# Redesigning a nanobody against a Thermoprotei transcriptional regulator

The target was a transcriptional regulator from Thermoprotei, possibly a single domain of it.

Target sequence: MGLVSSLSDKVAEVLSSKTRVKILKLLCEHGSLNISAIVRLTKLNHKVVKKGLQYLIEQGVIYEISLGRVKTYRLNPANPVARVIYELFTS

Starting nanobody, numbered sequentially along the chain: QVQLQESGGGLVQAGGSLRLSCAASGRTSSISRMGWFRQAPGKEREFVAAVMRLIGKTYNADSVKGRFTISRDNAKNTVSLQMNSLKPEDTAVYYCAAQLWGSPRPDEYDYWGQGTQVTVSS

Modelled complex:
Amino acid sequence: MGLVSSLSDKVAEVLSSKTRVKILKLLCEHGSLNISAIVRLTKLNHKVVKKGLQYLIEQGVIYEISLGRVKTYRLNPANPVARVIYELFTS
Amino acid sequence: QVQLQESGGGLVQAGGSLRLSCAASGRTSSISRMGWFRQAPGKEREFVAAVMRLIGKTYNADSVKGRFTISRDNAKNTVSLQMNSLKPEDTAVYYCAAQLWGSPRPDEYDYWGQGTQVTVSS
């Protein structure tokens, strides 16, 4: 029997990028961060981080919150992929 | 909020078995981890076992490794603790506990049950 779970396929796709893994680990650890903090803590290029964030938002894994002019990012607790990733990175 | 209800405690002879159950109700979608702790009279509460809700990873205290098995049933929002080869030193009140999504501290639990007594006679 070989039904492949769409959830596991989605998790694998999300975690296939080292950039996305680094971002997600930080968000699990810190709760929420703005892009400047993510760039500083990952030591990645700003453009690379922005692209990773855009992908994660498009997939619904994280969401953006505006606090005045500052935008912060956090895992989306309503998203099943985000919930699995949270458990993985806080186990 | 989350409510936790233990069941299955009682009196059992040394070498026997018991199965504890804990049912979670309320806002259970926020639970990421459930576990069991125990407290004997005059002693500190100690960790026994835990399981992560989604990925299923389990953790056991060394003192119960190989004898106790934690399992979960997500459809019923329950966790169970199968306790085999029980010893008099396992005598304690056993507490169910739940950790919510977003807790930064893996050893801190947000909700606790009332406890169920387990007494192991020699």

All structures and binding outcomes below are computer predictions, not measurements.

Round 1 made L54I+Y59H in the nanobody's CDR2 loop. The starting design had no reliable placement on the target, so neither old residue had assignable contacts. The pair was expected to leave affinity about the same. The variant could not be placed either, and the start remained the template, the design on which the next changes were made.

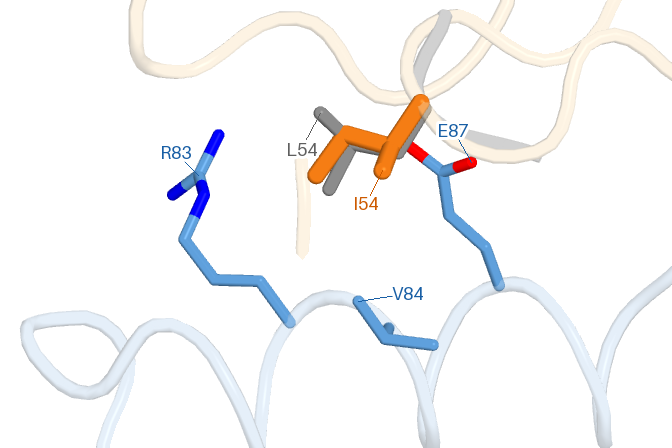
L54I is shown with the old side chain in gray, the new one in orange, and target R83, V84 and E87 in blue. Dashes in these pictures mark polar contacts in a single prediction; the text counts only contacts that most of the models share.

Round 2 tried S29D+S103T, replacing serines in CDR1 and CDR3 that likewise had no defined partners. These changes were expected to enhance affinity, and the variant became the template. A definite binding mode emerged, in which D29 formed a salt bridge with target R83 and T103 grazed target Y86. Pairing opposite charges may have helped position the nanobody, although neither change was tested alone.

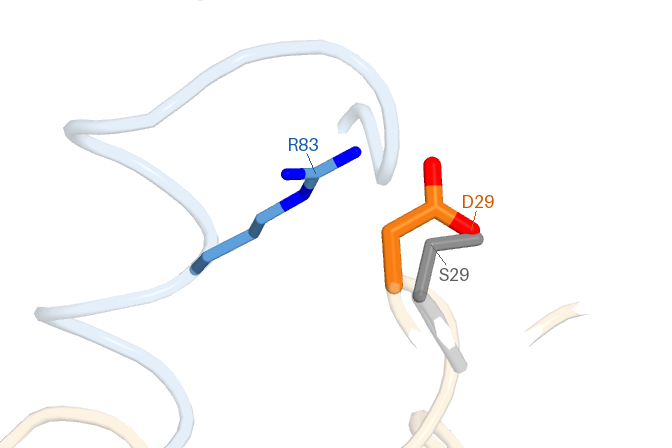
S29D is shown beside target R83.

Round 3 introduced R33K+R53P. In CDR1, R33 had hydrogen-bonded to the backbone of target T90, while R53 in CDR2 lay near another positive charge, target R83. Affinity was expected to fall sharply, and no dependable complex emerged. Any relief of repulsion was apparently outweighed, perhaps because the shorter lysine missed the hydrogen bond or proline distorted the loop.

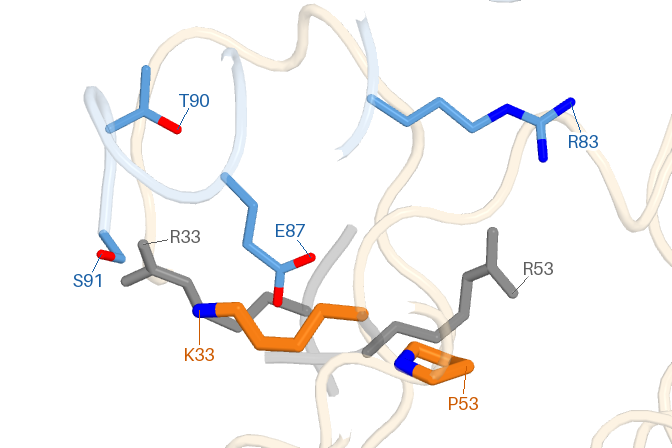
R33K+R53P is shown with target R83, E87, T90 and S91.

Round 4 tested I55S+Y59F in CDR2. I55 had rested against target E87 and L88 and made a backbone hydrogen bond to E87, whereas Y59 only brushed target S91. The pair was expected to reduce affinity greatly. The nanobody's placement became uncertain, plausibly because small, polar serine could not replace isoleucine's nonpolar contact with the helix.

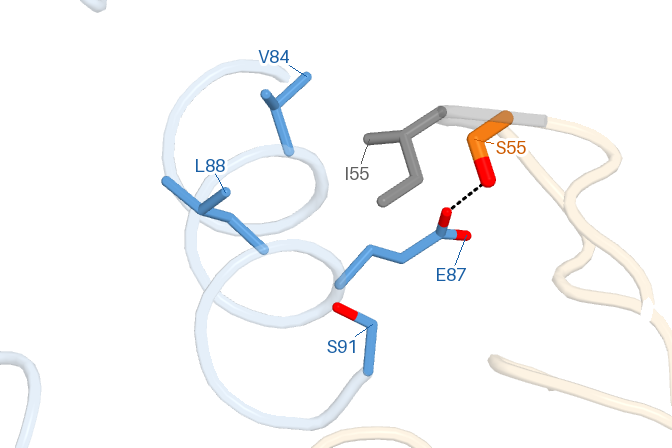
I55S is shown with target V84, E87, L88 and S91.

Round 5 combined Y59R+G102D. Y59 had lain at the fringe by target S91, and G102 in CDR3 had hydrogen-bonded through its backbone to target Y86. A large reduction in affinity was expected, with no clear binding mode. Glycine allows backbone shapes that aspartate disfavors, so the loop may have been strained, though the new arginine could also have contributed.

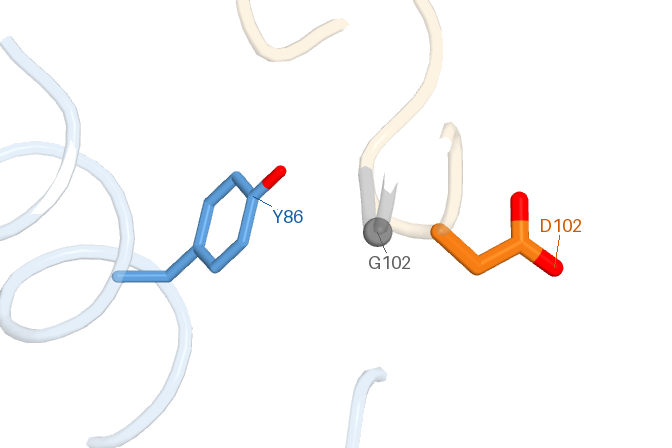
G102D is shown beside target Y86.

Round 6 made S32Y+Y59Q, replacing a CDR1 serine that sat against target Y86 and the tyrosine that skimmed target S91. This was expected to reduce affinity. The new contacts could not be assigned, but an aromatic ring may have been too bulky for the serine's place.

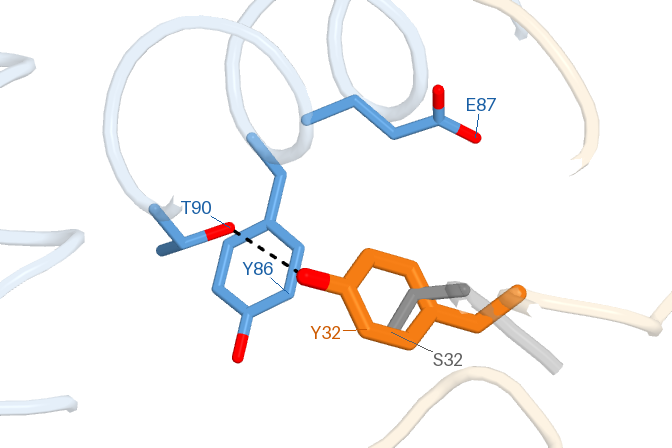
S32Y is shown with target Y86, E87 and T90.

Round 7 tried R33T+L54M. R33 had reached the backbone of target T90, and L54 had lain across target R83, V84 and E87, with a backbone hydrogen bond to E87. Reduced affinity was expected, and the variant found no convincing position. Threonine was probably too short to stand in for arginine, and flexible methionine may have fitted less snugly than leucine.

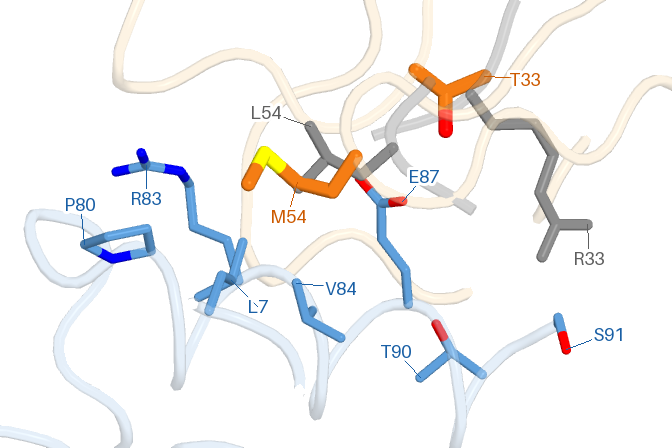
R33T+L54M is shown with target residues including R83, V84, E87 and T90.

Round 8 introduced D29S+M52N. D29 had supplied the salt bridge to target R83, and M52 in CDR2 had leaned on target E87 and S91. Together the changes were expected to reduce affinity severely. No reliable complex remained, which could reflect the lost charge pair, the loss of methionine's long nonpolar side chain, or both.

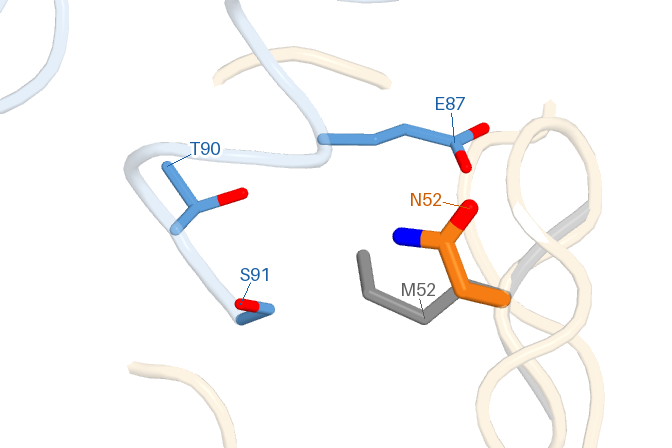
M52N is shown with target E87, T90 and S91, with the variant laid onto the template's pose.

Round 9 tested D29P+Y59L, altering the partner of target R83 and the light contact with target S91. The expected result was a steep drop in affinity, and the binding mode was unresolved. Proline both removes the charge and restricts the backbone, either of which might have unsettled CDR1. The leucine's share could not be separated.

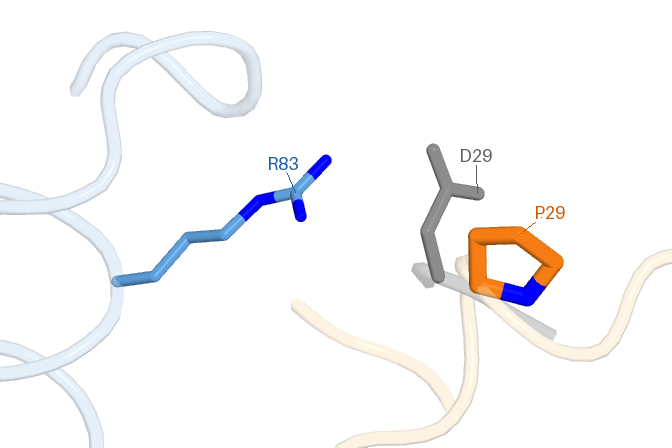
D29P is shown beside target R83.

Round 10 made R53G+L54Y. R53 had been close to target R83, and L54 had covered target R83, V84 and E87. The pair was expected to reduce affinity. Without a trustworthy structure the cause was unclear, though glycine may have loosened CDR2 or tyrosine may have fitted the helix poorly.

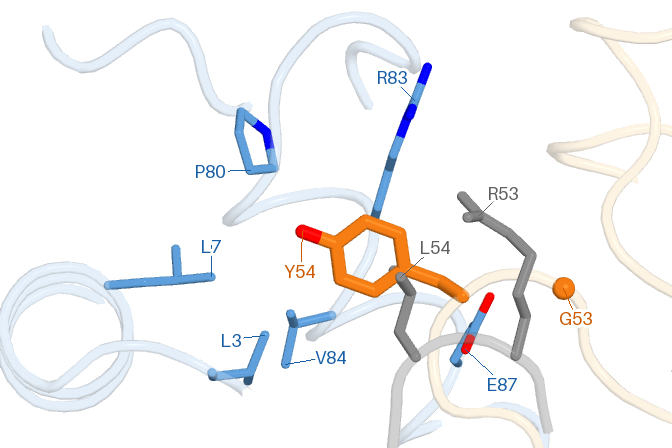
R53G+L54Y is shown with target residues including P80, R83, V84 and E87.

Round 11 made a single change in CDR3, W101Y. The tryptophan had contacted target L75, P77, A82, R83 and Y86. This change was expected to enhance affinity greatly, and it entered the template. Y101 kept the contacts with P77, R83 and Y86, gave up L75 and A82, and both touched and hydrogen-bonded to target E87. Tyrosine probably suited the site because it retained an aromatic face while offering a hydroxyl to the glutamate.

The surrounding interface shifted too. Nanobody D29 gained a backbone hydrogen bond to target R83, Q99 gained a hydrogen bond to target Y86, and P104 met target H30. Meanwhile, I55 lost touch with target L88, and G102 lost its bond to target Y86.

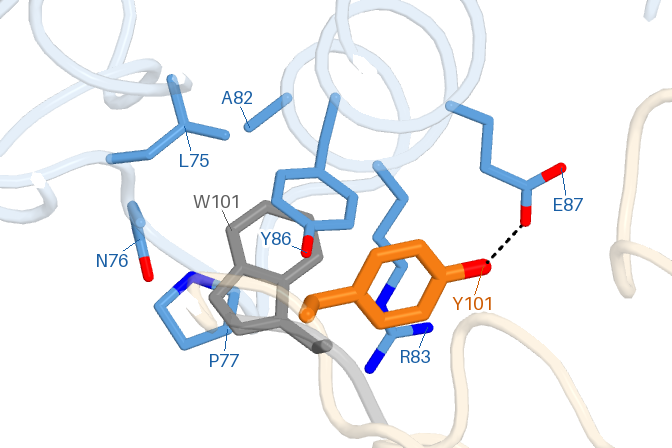
W101Y is shown with target residues including P77, R83, Y86 and E87.

Round 12 tried S32N alone, at the serine nestled against target Y86. Affinity was expected to be much reduced, and the nanobody could no longer be placed reliably. Together with the tyrosine in round 6, this suggested that position 32 had little room for anything larger than serine.

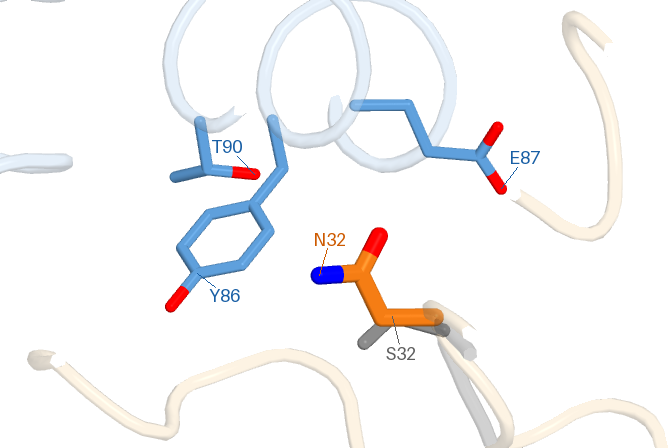
S32N is shown with target Y86, E87 and T90.

Round 13 combined I55L+P106H. I55 had contacted target E87 and bonded to it through the backbone, while P106 in CDR3 just reached target T90. Enhanced affinity was expected, and both changes were carried forward. L55 kept the E87 interactions and recovered the contact with target L88, whereas H106 had no consistent partner. Nearby, nanobody P104 gained contact with target G31, and R105 settled against target T90 and formed a backbone-to-backbone hydrogen bond with target C28. Leucine's branching may have suited the helix better, and removing proline may have let CDR3 adjust, but their effects were not separated.

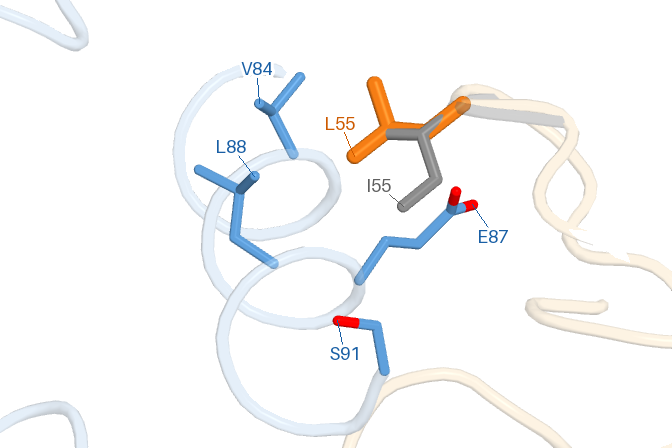
I55L is shown with target V84, E87, L88 and S91.

Round 14 tested R53T+L55Q. In this template R53 had only grazed target E87, while L55 lay against target E87 and L88. The changes were expected to reduce affinity. T53 still grazed E87. Q55 kept the backbone bond to E87 and added hydrogen bonds to that residue's backbone and to target S91, but leucine's packing was gone, as was the salt bridge from nanobody D29 to target R83. Polar groups must shed water to bond at an interface, so the added bonds probably repaid too little of these losses.

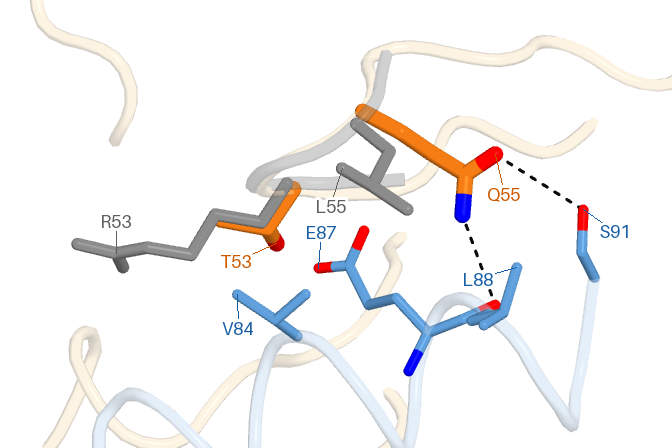
R53T+L55Q is shown with target V84, E87, L88 and S91.

Round 15 introduced Y59N+R105K. Y59 had by now come to rest on target S91. R105 in CDR3 had contacted target T90 and hydrogen-bonded to the backbones of target C28 and S91. The pair was expected to enhance affinity and joined the template. N59 made only slight contact with S91, and K105 kept the C28 and T90 interactions without the S91 bond. Nanobody R33 gained packing against target T90, while L54 lost target V84. These contacts did not clearly explain the gain.

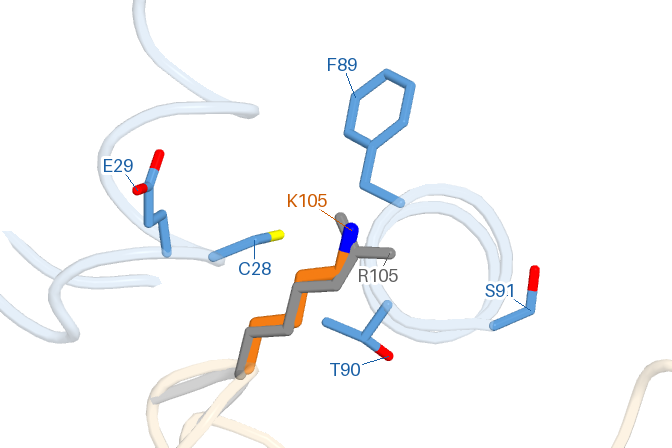
R105K is shown with target C28, E29, F89, T90 and S91.

Round 16 made L54Y+K105E. L54 had pressed against target R83 and E87, and K105 had touched target T90 and bonded to the backbone of target C28. This was expected to reduce affinity strongly, so the template stood. Both positions kept their backbone hydrogen bonds, Y54 traded R83 for target V84, and E105 still touched T90. Nanobody M52 gained contact with target S91, but R33 lost its packing on T90. The reversed charge may have been unwelcome near target E29, or tyrosine may have fitted poorly, as suspected in round 10.

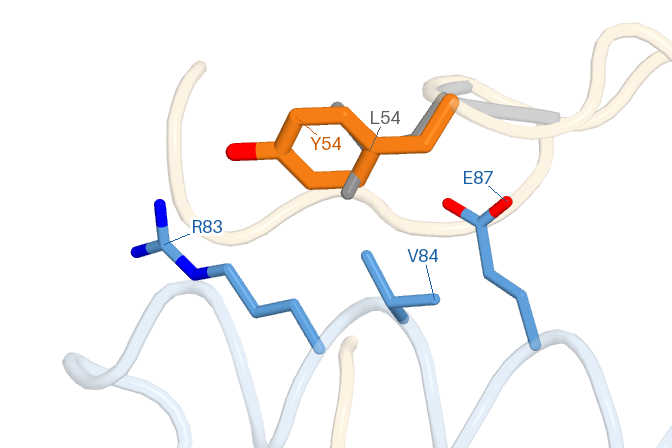
L54Y is shown with target R83, V84 and E87.

The best design came from round 15 and carried S29D+I55L+Y59N+W101Y+S103T+R105K+P106H. It had a confidently modelled interface and was expected to have far higher affinity than the start.

Final nanobody: QVQLQESGGGLVQAGGSLRLSCAASGRTDSISRMGWFRQAPGKEREFVAAVMRLLGKTNNADSVKGRFTISRDNAKNTVSLQMNSLKPEDTAVYYCAAQLYGTPKHDEYDYWGQGTQVTVSS

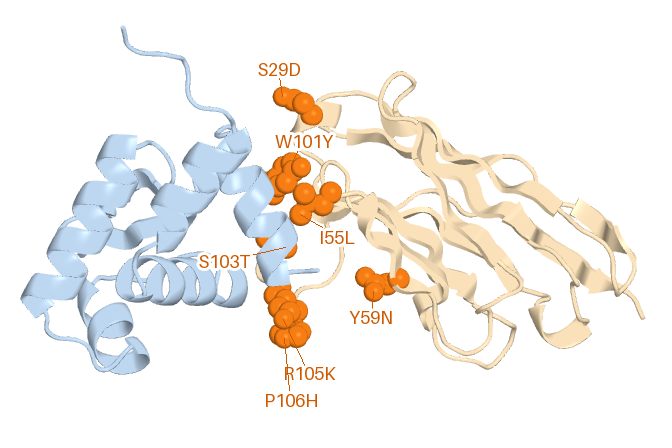
The whole final complex is shown with the target in pale blue, the nanobody in pale orange, and side chains that differ from the start as orange spheres.

Overall, the predictions favored a binder that gripped the target helix from R83 to T90, with CDR3 also reaching target C28, H30 and G31. The clearest preferences, each isolated by a single change, were tyrosine at nanobody position 101, for aromatic packing plus a bond to target E87, and small serine at 32, against target Y86. Paired changes pointed less firmly to aspartate at 29 near target R83, although the final model retained only its backbone bond. They also supported arginine at 33 for target T90, nonpolar M52, L54 and L55 around target E87, and a positive side chain at 105. Nanobody Q99, L100 and T103 added hydrogen bonds to target Y86, while positions 59 and 106 offered little direct contact.

The predictions argued against enlarging nanobody position 32 and, more tentatively, against polar side chains at 52 or 55, tyrosine at 54, proline at 29 or 53, and negative charge at 102 or 105.